Side-chain swaps in an antibody Fv modelled against a clostridial UPF0033 protein

The target was a UPF0033 domain-containing protein from Clostridia, or possibly one domain of it: MIWELISFGEICPLPLLKAIEKYKKMEKGDVLKIVVDHSCSLKNIQEYFLKLNCSVEIDEVLNGVWEIYIKK

The starting Fv was: VH: EVQLVESGGGLVKPGGSLRLSCAASGFTFSDAEMNWVRQAPGKGLEWVGRIESKSSGSPTDYAAPVKGRFTISRDDSKNTLYLQMNSLKSEDTAVYYCTTIEEDEEEGVIYSYWGQGTLVTVSS VL: QSVLTQPPSVSGAPGQRVTISCTGSSSNSRYLGEVYWYQQLPGTAPKLIIYGIDKRASGVPDRFSASKSGPSASLAITGLQAEDEADYYCQSFRFKDNISWVFGTGTKVTVL

Predicted structure:
Amino acid sequence: MIWELISFGEICPLPLLKAIEKYKKMEKGDVLKIVVDHSCSLKNIQEYFLKLNCSVEIDEVLNGVWEIYIKK
Amino acid sequence: EVQLVESGGGLVKPGGSLRLSCAASGFTFSDAEMNWVRQAPGKGLEWVGRIESKSSGSPTDYAAPVKGRFTISRDDSKNTLYLQMNSLKSEDTAVYYCTTIEEDEEEGVIYSYWGQGTLVTVSS
Amino acid sequence: QSVLTQPPSVSGAPGQRVTISCTGSSSNSRYLGEVYWYQQLPGTAPKLIIYGIDKRASGVPDRFSASKSGPSASLAITGLQAEDEADYYCQSFRFKDNISWVFGTGTKVTVL
């Protein structure tokens, strides 16, 4: 199952906190797609979920816009 | 102790079919995502496809070169992973590995387990 | 087309440091997420040596280390030993459309 979070115009740690809220509802094998436009969120989301041993993919899809994928 | 053992490889003519098996033990197979990875002789590793745990409904994904020709399935009562290969081509010649990534949640450590591989040769 | 590009070979004398790069080449991708590294000795299955970005797998000596910057990851082997002569692969995940693994092109490490 694919979950989505779109977090434009929000600065750290708000996108991470929203991502954690959705992550708690996810089942094993689900993917969370997070769209952010602040680079600080890129780092803090990646660091948090890698500490949980989640699989993480990151794409910059437009200049200054990133898609972060977390697999539970 | 975790063990993965592939079998079913052999010589097949182009257009033929072959089914590989991967017998698993030492972990809860039904909870595991299982992957097939192949390696042509003298070449690098190439991901073939995956099947997710039974509890997640066992969805599958495939690499583009094999999609529509290969089918991954699992029999959780036998702890066995399968790869059905149809319409085989010479470029499918490779050693085929089954593999899984497991987390020891108590230690927070990731383990990667691989079988020994089974050779598939597709030749006229 | 997702590709992880590695140099075909690197070499070093015993005791030296070698590095292996792993670079994403997609036009839409400027960053790598998680990167795994595998060692493959001749005639054997691959063995995981690094997971996450920089975490060593169980039993892997601390002379193996890894890092990531933007679209590029790097594996370093310090104190190079004859037993390190092997093929090395990076691997990342792709979740955009479906779930898949992407392996790097592979690097042969030669100990001189």

Numbering is sequential along each chain, not by an antibody scheme; antibody residues are marked VH or VL, and unmarked residues are the target's. The structures and outcomes were all predicted, with no measured affinity behind them.

The site centred on the target strand from Ser55 to Val61, flanked by helical Leu42, Gln46 and Leu50 and by strand residues Val31, Tyr69 and Lys71. VL covered most of this surface, including acidic Glu57, Asp59 and Glu60, while VH reached Lys28, Asn53 and Lys71. Each mutant was compared with the reference, the best design so far, initially the starting Fv.

1. The first mutant was VL Gly52→Asn + VL Phe95→Tyr. The glycine, in CDR-L2, grazed Leu50; the phenylalanine, in CDR-L3, lay against Ser55 to Glu57, Tyr69 and Lys71. Computed binding went down. The asparagine hydrogen-bonded to Asn53 and the tyrosine to Ser55, but these bonds may not have repaid the cost of taking polar groups out of water.

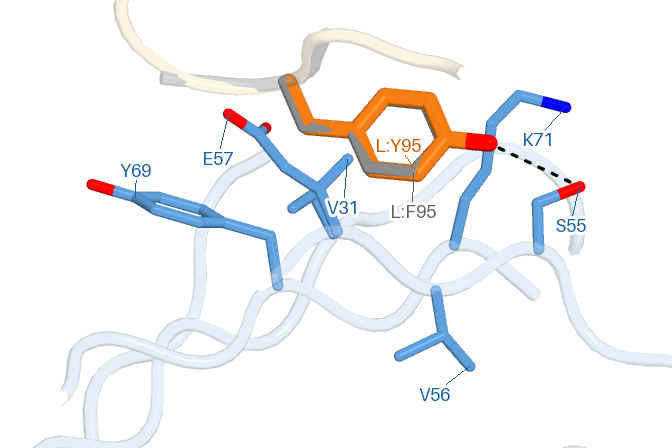
VL Phe95→Tyr near Ser55, Glu57, Tyr69 and Lys71, with the old side chain gray, the new one orange and target residues blue. Here and below, any dashes link polar atoms that lie close in one sampled model; the discussion ignores those that don't recur across predictions.

2. VL Leu32→Ile + VL Glu34→Asn altered CDR-L1. The leucine skirted Gln46 and Ile58, while the glutamate rested on Leu50 and Val56 and bonded to the Val56 backbone. This mutant was predicted to bind better and became the reference. The asparagine kept those backbone bonds and added a hydrogen bond to Ser55; the isoleucine only grazed Ile58. Removing a charge beside hydrophobic residues plausibly helped, although neither swap was tested alone.

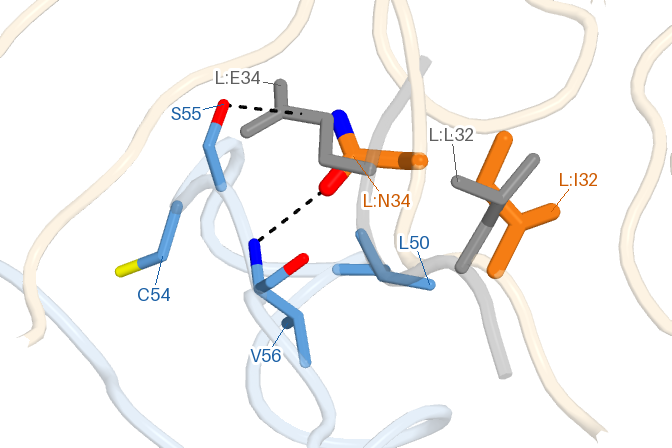
VL Leu32→Ile + VL Glu34→Asn beside Leu50, Ser55 and Val56.

3. VL Asn34→Arg + VL Lys55→Val replaced the residue bonded to Ser55 and Val56, and a CDR-L2 lysine bonded to Asn53. Computed binding fell sharply, and the complex could not be modelled reliably. Arginine may have been too long for the space beside the strand, and valine could not make the lysine's hydrogen bond.

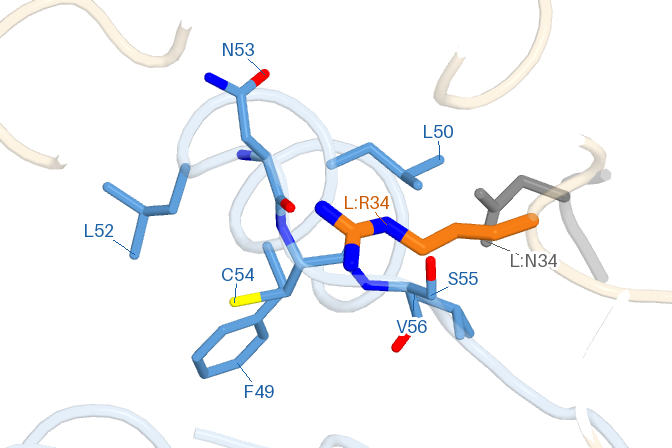
VL Asn34→Arg overlaid on the reference pose, near Leu50 and Asn53 to Val56.

4. VH Arg50→Lys changed a CDR-H2 residue lying close to the like charge of Lys71. Predicted binding was far worse. The lysine remained near Lys71, and VL Asn34 lost its packing on Ser55, but such small changes did not explain so large a loss.

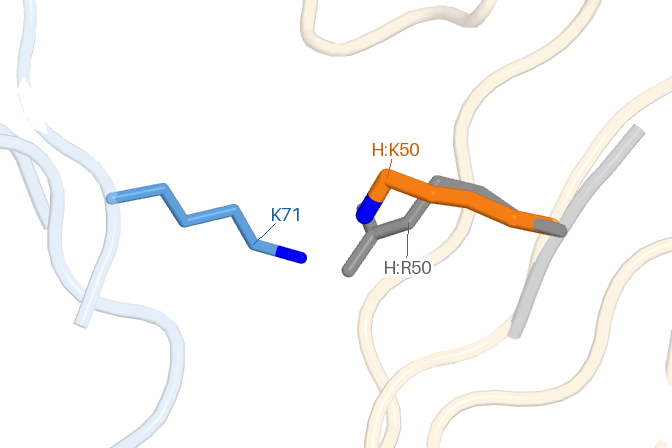
VH Arg50→Lys next to Lys71.

5. In VH Arg50→Lys + VL Arg30→Ile, the same swap was paired with replacement of the CDR-L1 arginine that formed a salt bridge with Glu60. Computed binding again dropped steeply, this time with no dependable pose. Isoleucine could not pair with Glu60, but the VH swap was already damaging alone, so the bridge's value remained uncertain.

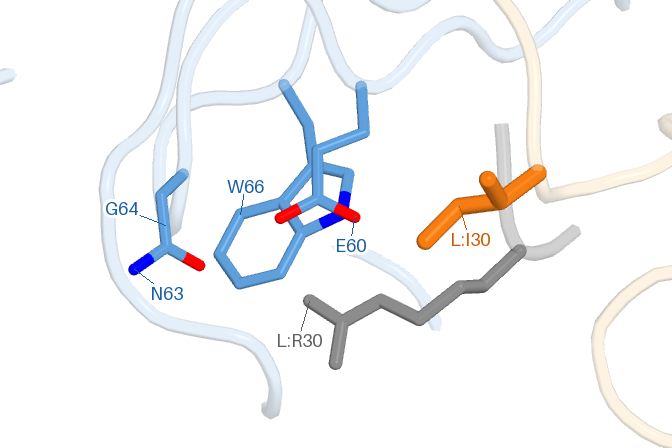
VL Arg30→Ile near Glu60 and Trp66.

6. VL Asn34→Gly removed the side chain that touched Leu50 and bonded to Ser55 and Val56. Computed binding hardly moved, and the reference stayed. Glycine kept the backbone-to-backbone bond with Val56, while VL Tyr31 and VL Phe95 packed more widely. The asparagine side chain therefore seemed dispensable.

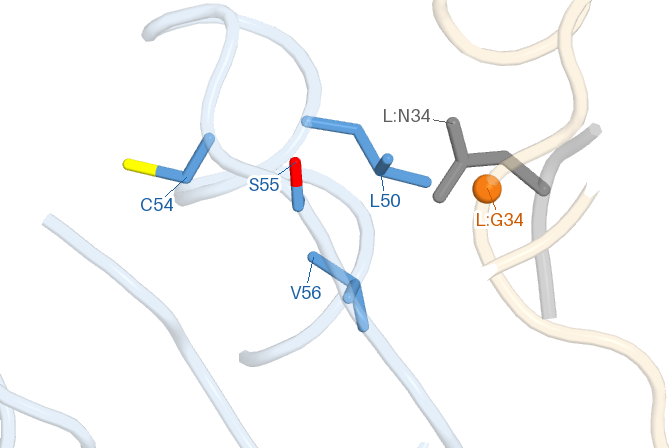
VL Asn34→Gly beside Leu50, Ser55 and Val56.

7. VL Arg30→Val + VL Arg94→Gln replaced two arginines, salt-bridged to Glu60 and Glu57 respectively. The mutant was predicted to bind much worse, and its placement was uncertain. Losing two positive charges opposite an acidic patch was the likely cause, though their shares could not be separated.

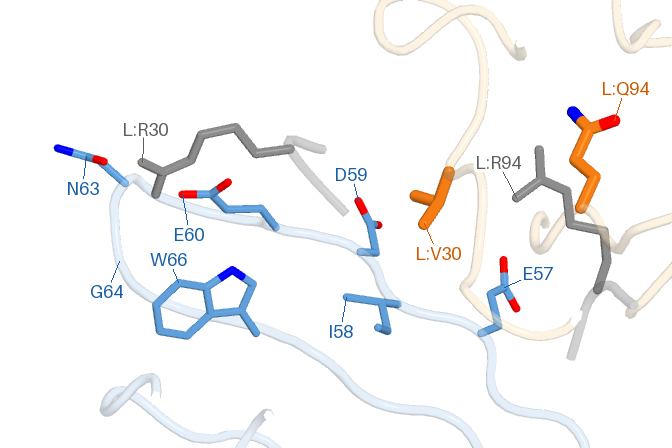
VL Arg30→Val + VL Arg94→Gln overlaid on the reference pose, near Glu57, Asp59 and Glu60.

8. VL Phe95→Leu exchanged the ring that now lay on Val31, Ser55, Tyr69 and Lys71. Computed binding went up, making this the new reference. Leucine gave up Val31 but added Val56, Glu57 and Ile70 and kept the backbone bond to Glu57; VL Asn34 also gained a bond to the Cys54 backbone. A branched aliphatic side chain probably fitted between the two strands better than a flat ring.

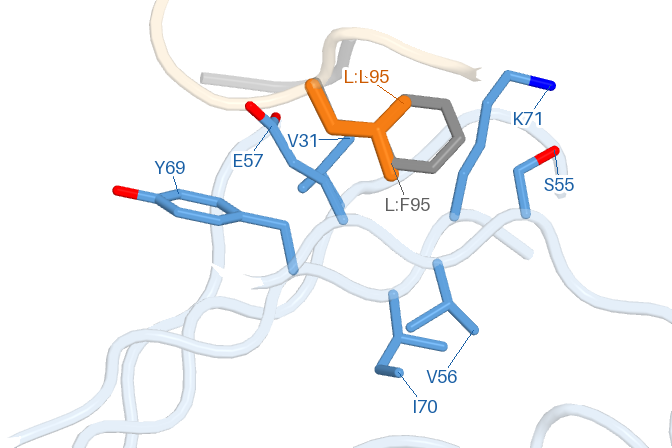
VL Phe95→Leu among Val31, Ser55 to Glu57 and Tyr69 to Lys71.

9. VL Phe93→Asn replaced a CDR-L3 ring resting on Ser55. The mutant was predicted to bind worse. Asparagine still touched Ser55 and hydrogen-bonded to it, but VL Asn34 lost its bond to Cys54. The ring may have supported neighbouring residues in a way that a small polar group could not.

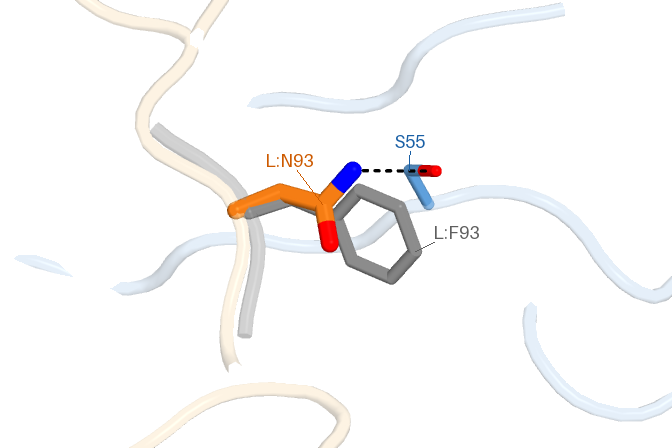
VL Phe93→Asn against Ser55.

10. VL Leu95→Phe + VL Lys96→Arg changed the leucine between the strands and a lysine that bridged Asp59 and Glu67 and lay on Tyr69. Computed binding declined. Phenylalanine lost the packing on Val56, Glu57 and Ile70, and arginine bridged only Glu67, with VL Arg94 taking over Asp59. Undoing the swap of mutant 8 could have accounted for the decline by itself.

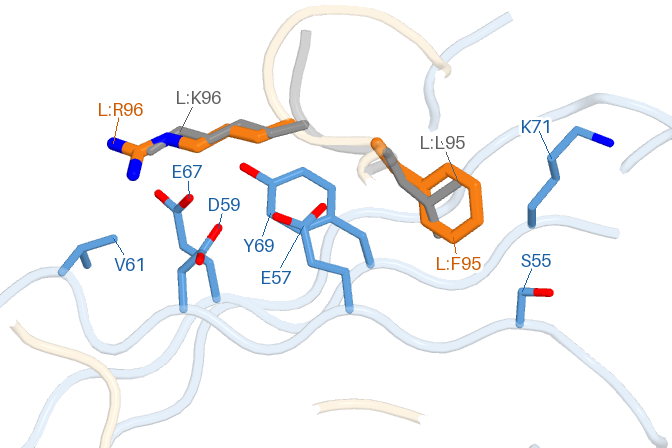
VL Leu95→Phe + VL Lys96→Arg near Glu57, Asp59, Glu67, Tyr69 and Lys71.

11. In VH Glu103→Asp + VL Gly33→Ser, the CDR-H3 glutamate had packed against and bonded to Asn53, while the CDR-L1 glycine had only brushed Val56 and Ile58. Predicted binding was essentially unchanged, and the reference was kept. The shorter aspartate scarcely reached Asn53; serine packed on Val56 and Ile58, but VL Asn34 lost its backbone-to-backbone bond with Val56. Gains and losses may have cancelled.

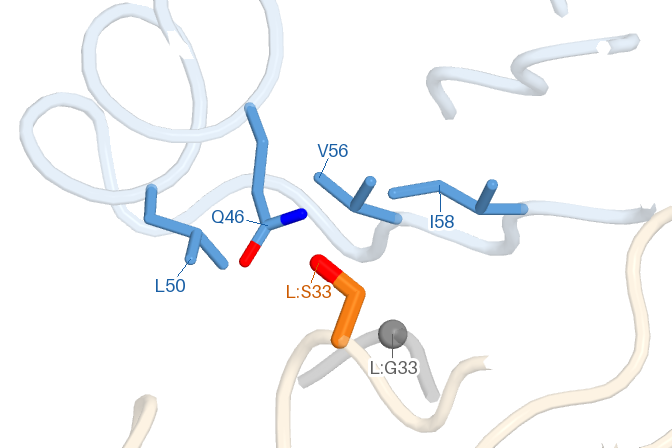
VL Gly33→Ser near Val56 and Ile58.

12. VH Glu52→Gln + VL Lys96→Asn neutralised a CDR-H2 glutamate paired with Lys71 and the lysine paired with Asp59 and Glu67. Computed binding went down. Glutamine made only marginal contact, and asparagine hydrogen-bonded to Tyr69. That bond and a new bridge from VL Arg94 to Asp59 apparently failed to replace the lost charge pairs.

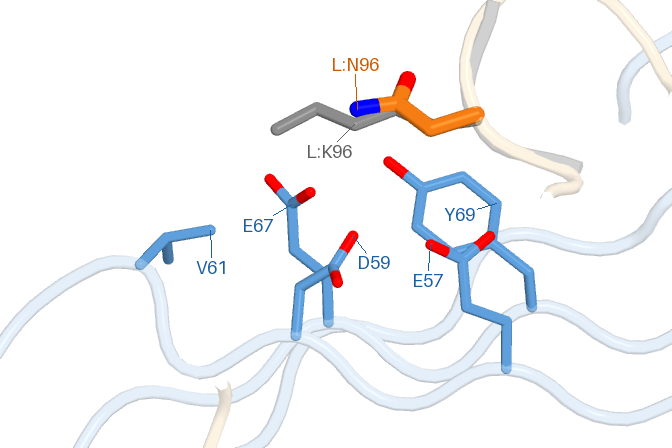
VL Lys96→Asn near Asp59, Glu67 and Tyr69.

13. VL Asn34→Ser shortened the residue that touched Leu50 and bonded to the backbone of Cys54 and Val56. It was predicted to bind better and became the reference. Serine lost the Leu50 contact but kept the bonds to both residues. Its hydroxyl probably satisfied the strand edge with less bulk than asparagine, while offering a partner that glycine lacked.

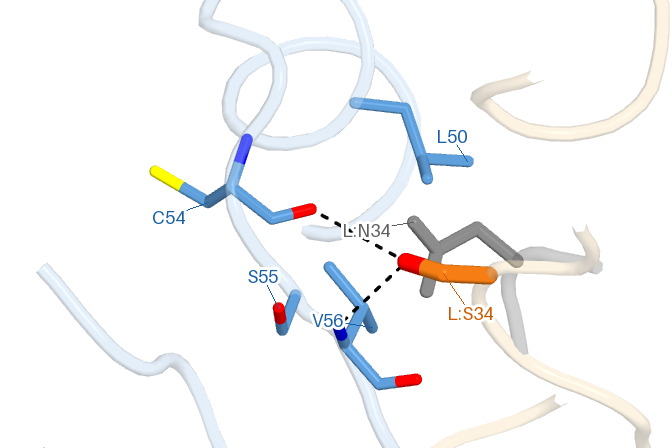
VL Asn34→Ser beside Leu50, Cys54 and Val56.

14. VH Glu52→Lys + VL Leu95→Val altered two neighbours of Lys71, one salt-bridged to it and the other packed against it. A large fall in computed binding followed. The new lysine only skimmed Gly29, and valine touched Val31 but no longer Val56 or Lys71. Charge reversal and a shorter hydrophobic side chain could both have contributed.

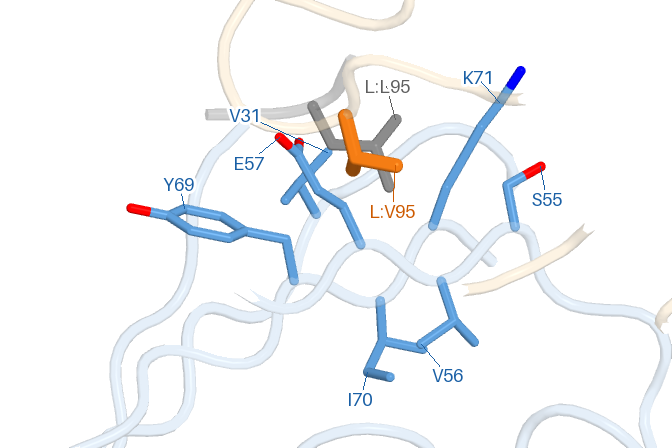
VL Leu95→Val among Val31, Ser55 to Glu57, Tyr69 and Lys71.

15. VL Tyr51→Met + VL Leu95→Ala replaced a framework tyrosine at the fringe of Asn53 and the leucine spanning the two strands. The mutant was predicted to bind far worse and had no trustworthy pose. Alanine probably left a gap, although the framework swap might also have disturbed the loops.

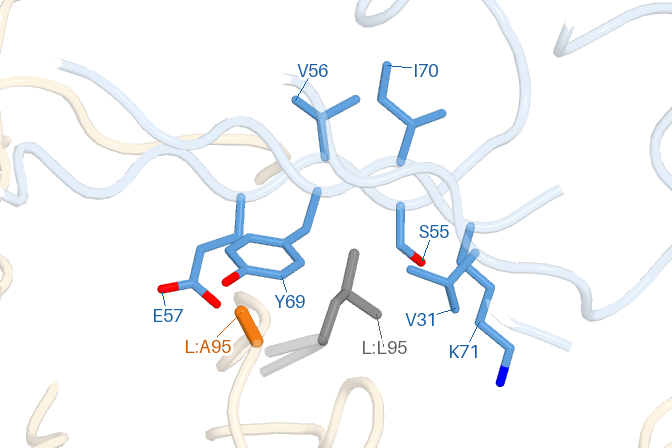
VL Leu95→Ala facing Ser55 to Glu57, Tyr69 and Lys71.

16. VL Gly33→Arg + VL Ser34→Tyr enlarged the glycine near Val56 and Ile58 and the serine bonded to Cys54 and Val56. Computed binding went down steeply, leaving the binding mode unresolved. One or both large side chains probably crowded CDR-L1 away from the strand.

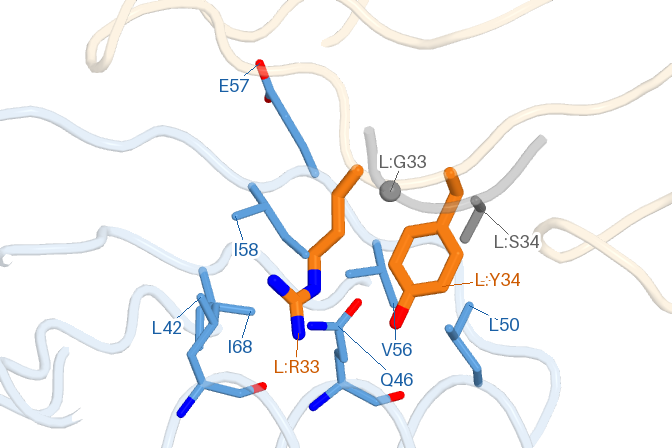
VL Gly33→Arg + VL Ser34→Tyr overlaid on the reference pose, near Gln46, Leu50, Val56 and Ile58.

17. VH Glu52→Tyr replaced the glutamate bridged to Lys71. Predicted binding was worse. Tyrosine packed on Gly29 and Lys71, but the bridge disappeared, as did the bond from VH Asp31 to Lys28, which the glutamine and lysine mutants had also lost. This position seemed to need charge more than bulk.

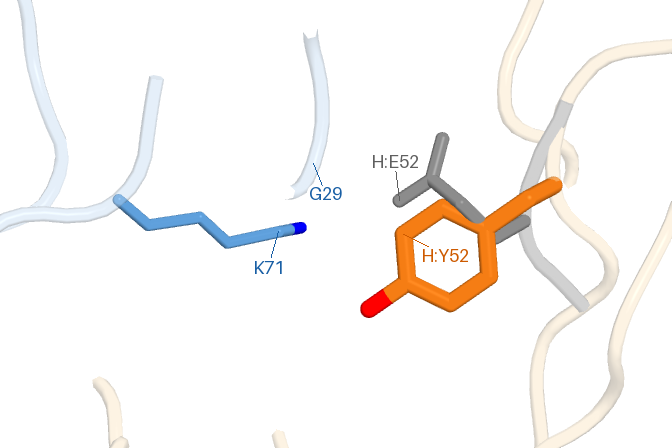
VH Glu52→Tyr near Gly29 and Lys71.

The best design was mutant 13, which carried VL Leu32→Ile + VL Glu34→Ser + VL Phe95→Leu. It had a confidently modelled interface and was predicted to bind far better than the start. Its sequence was: VH: EVQLVESGGGLVKPGGSLRLSCAASGFTFSDAEMNWVRQAPGKGLEWVGRIESKSSGSPTDYAAPVKGRFTISRDDSKNTLYLQMNSLKSEDTAVYYCTTIEEDEEEGVIYSYWGQGTLVTVSS VL: QSVLTQPPSVSGAPGQRVTISCTGSSSNSRYIGSVYWYQQLPGTAPKLIIYGIDKRASGVPDRFSASKSGPSASLAITGLQAEDEADYYCQSFRLKDNISWVFGTGTKVTVL

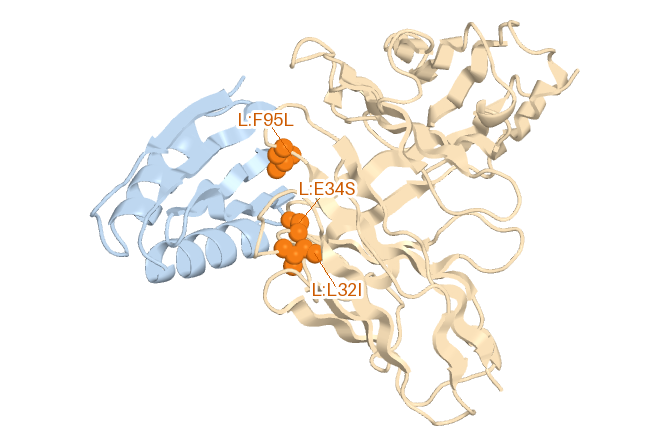
The final complex, with the target pale blue, the Fv pale orange and side chains differing from the start as orange spheres.

Overall, the predictions favored a close fit along the target strand from Cys54 to Glu57. This called for a small hydrogen-bonding residue at VL 34, best serine, leucine at VL 95 against Ser55 to Glu57, Tyr69 and Lys71, and phenylalanine rather than asparagine at VL 93. Around that core they favored complementary charges: glutamate at VH 52 for Lys71 and, on evidence from paired swaps only, basic residues at VL 30, 94 and 96 for Glu57, Asp59, Glu60 and Glu67. Arginine was preferred to lysine at VH 50, for unclear reasons. The changes to avoid, again partly judged from pairs, were bulk at VL 33 and 34, a ring or a side chain shorter than leucine at VL 95, and trading salt bridges for neutral contacts.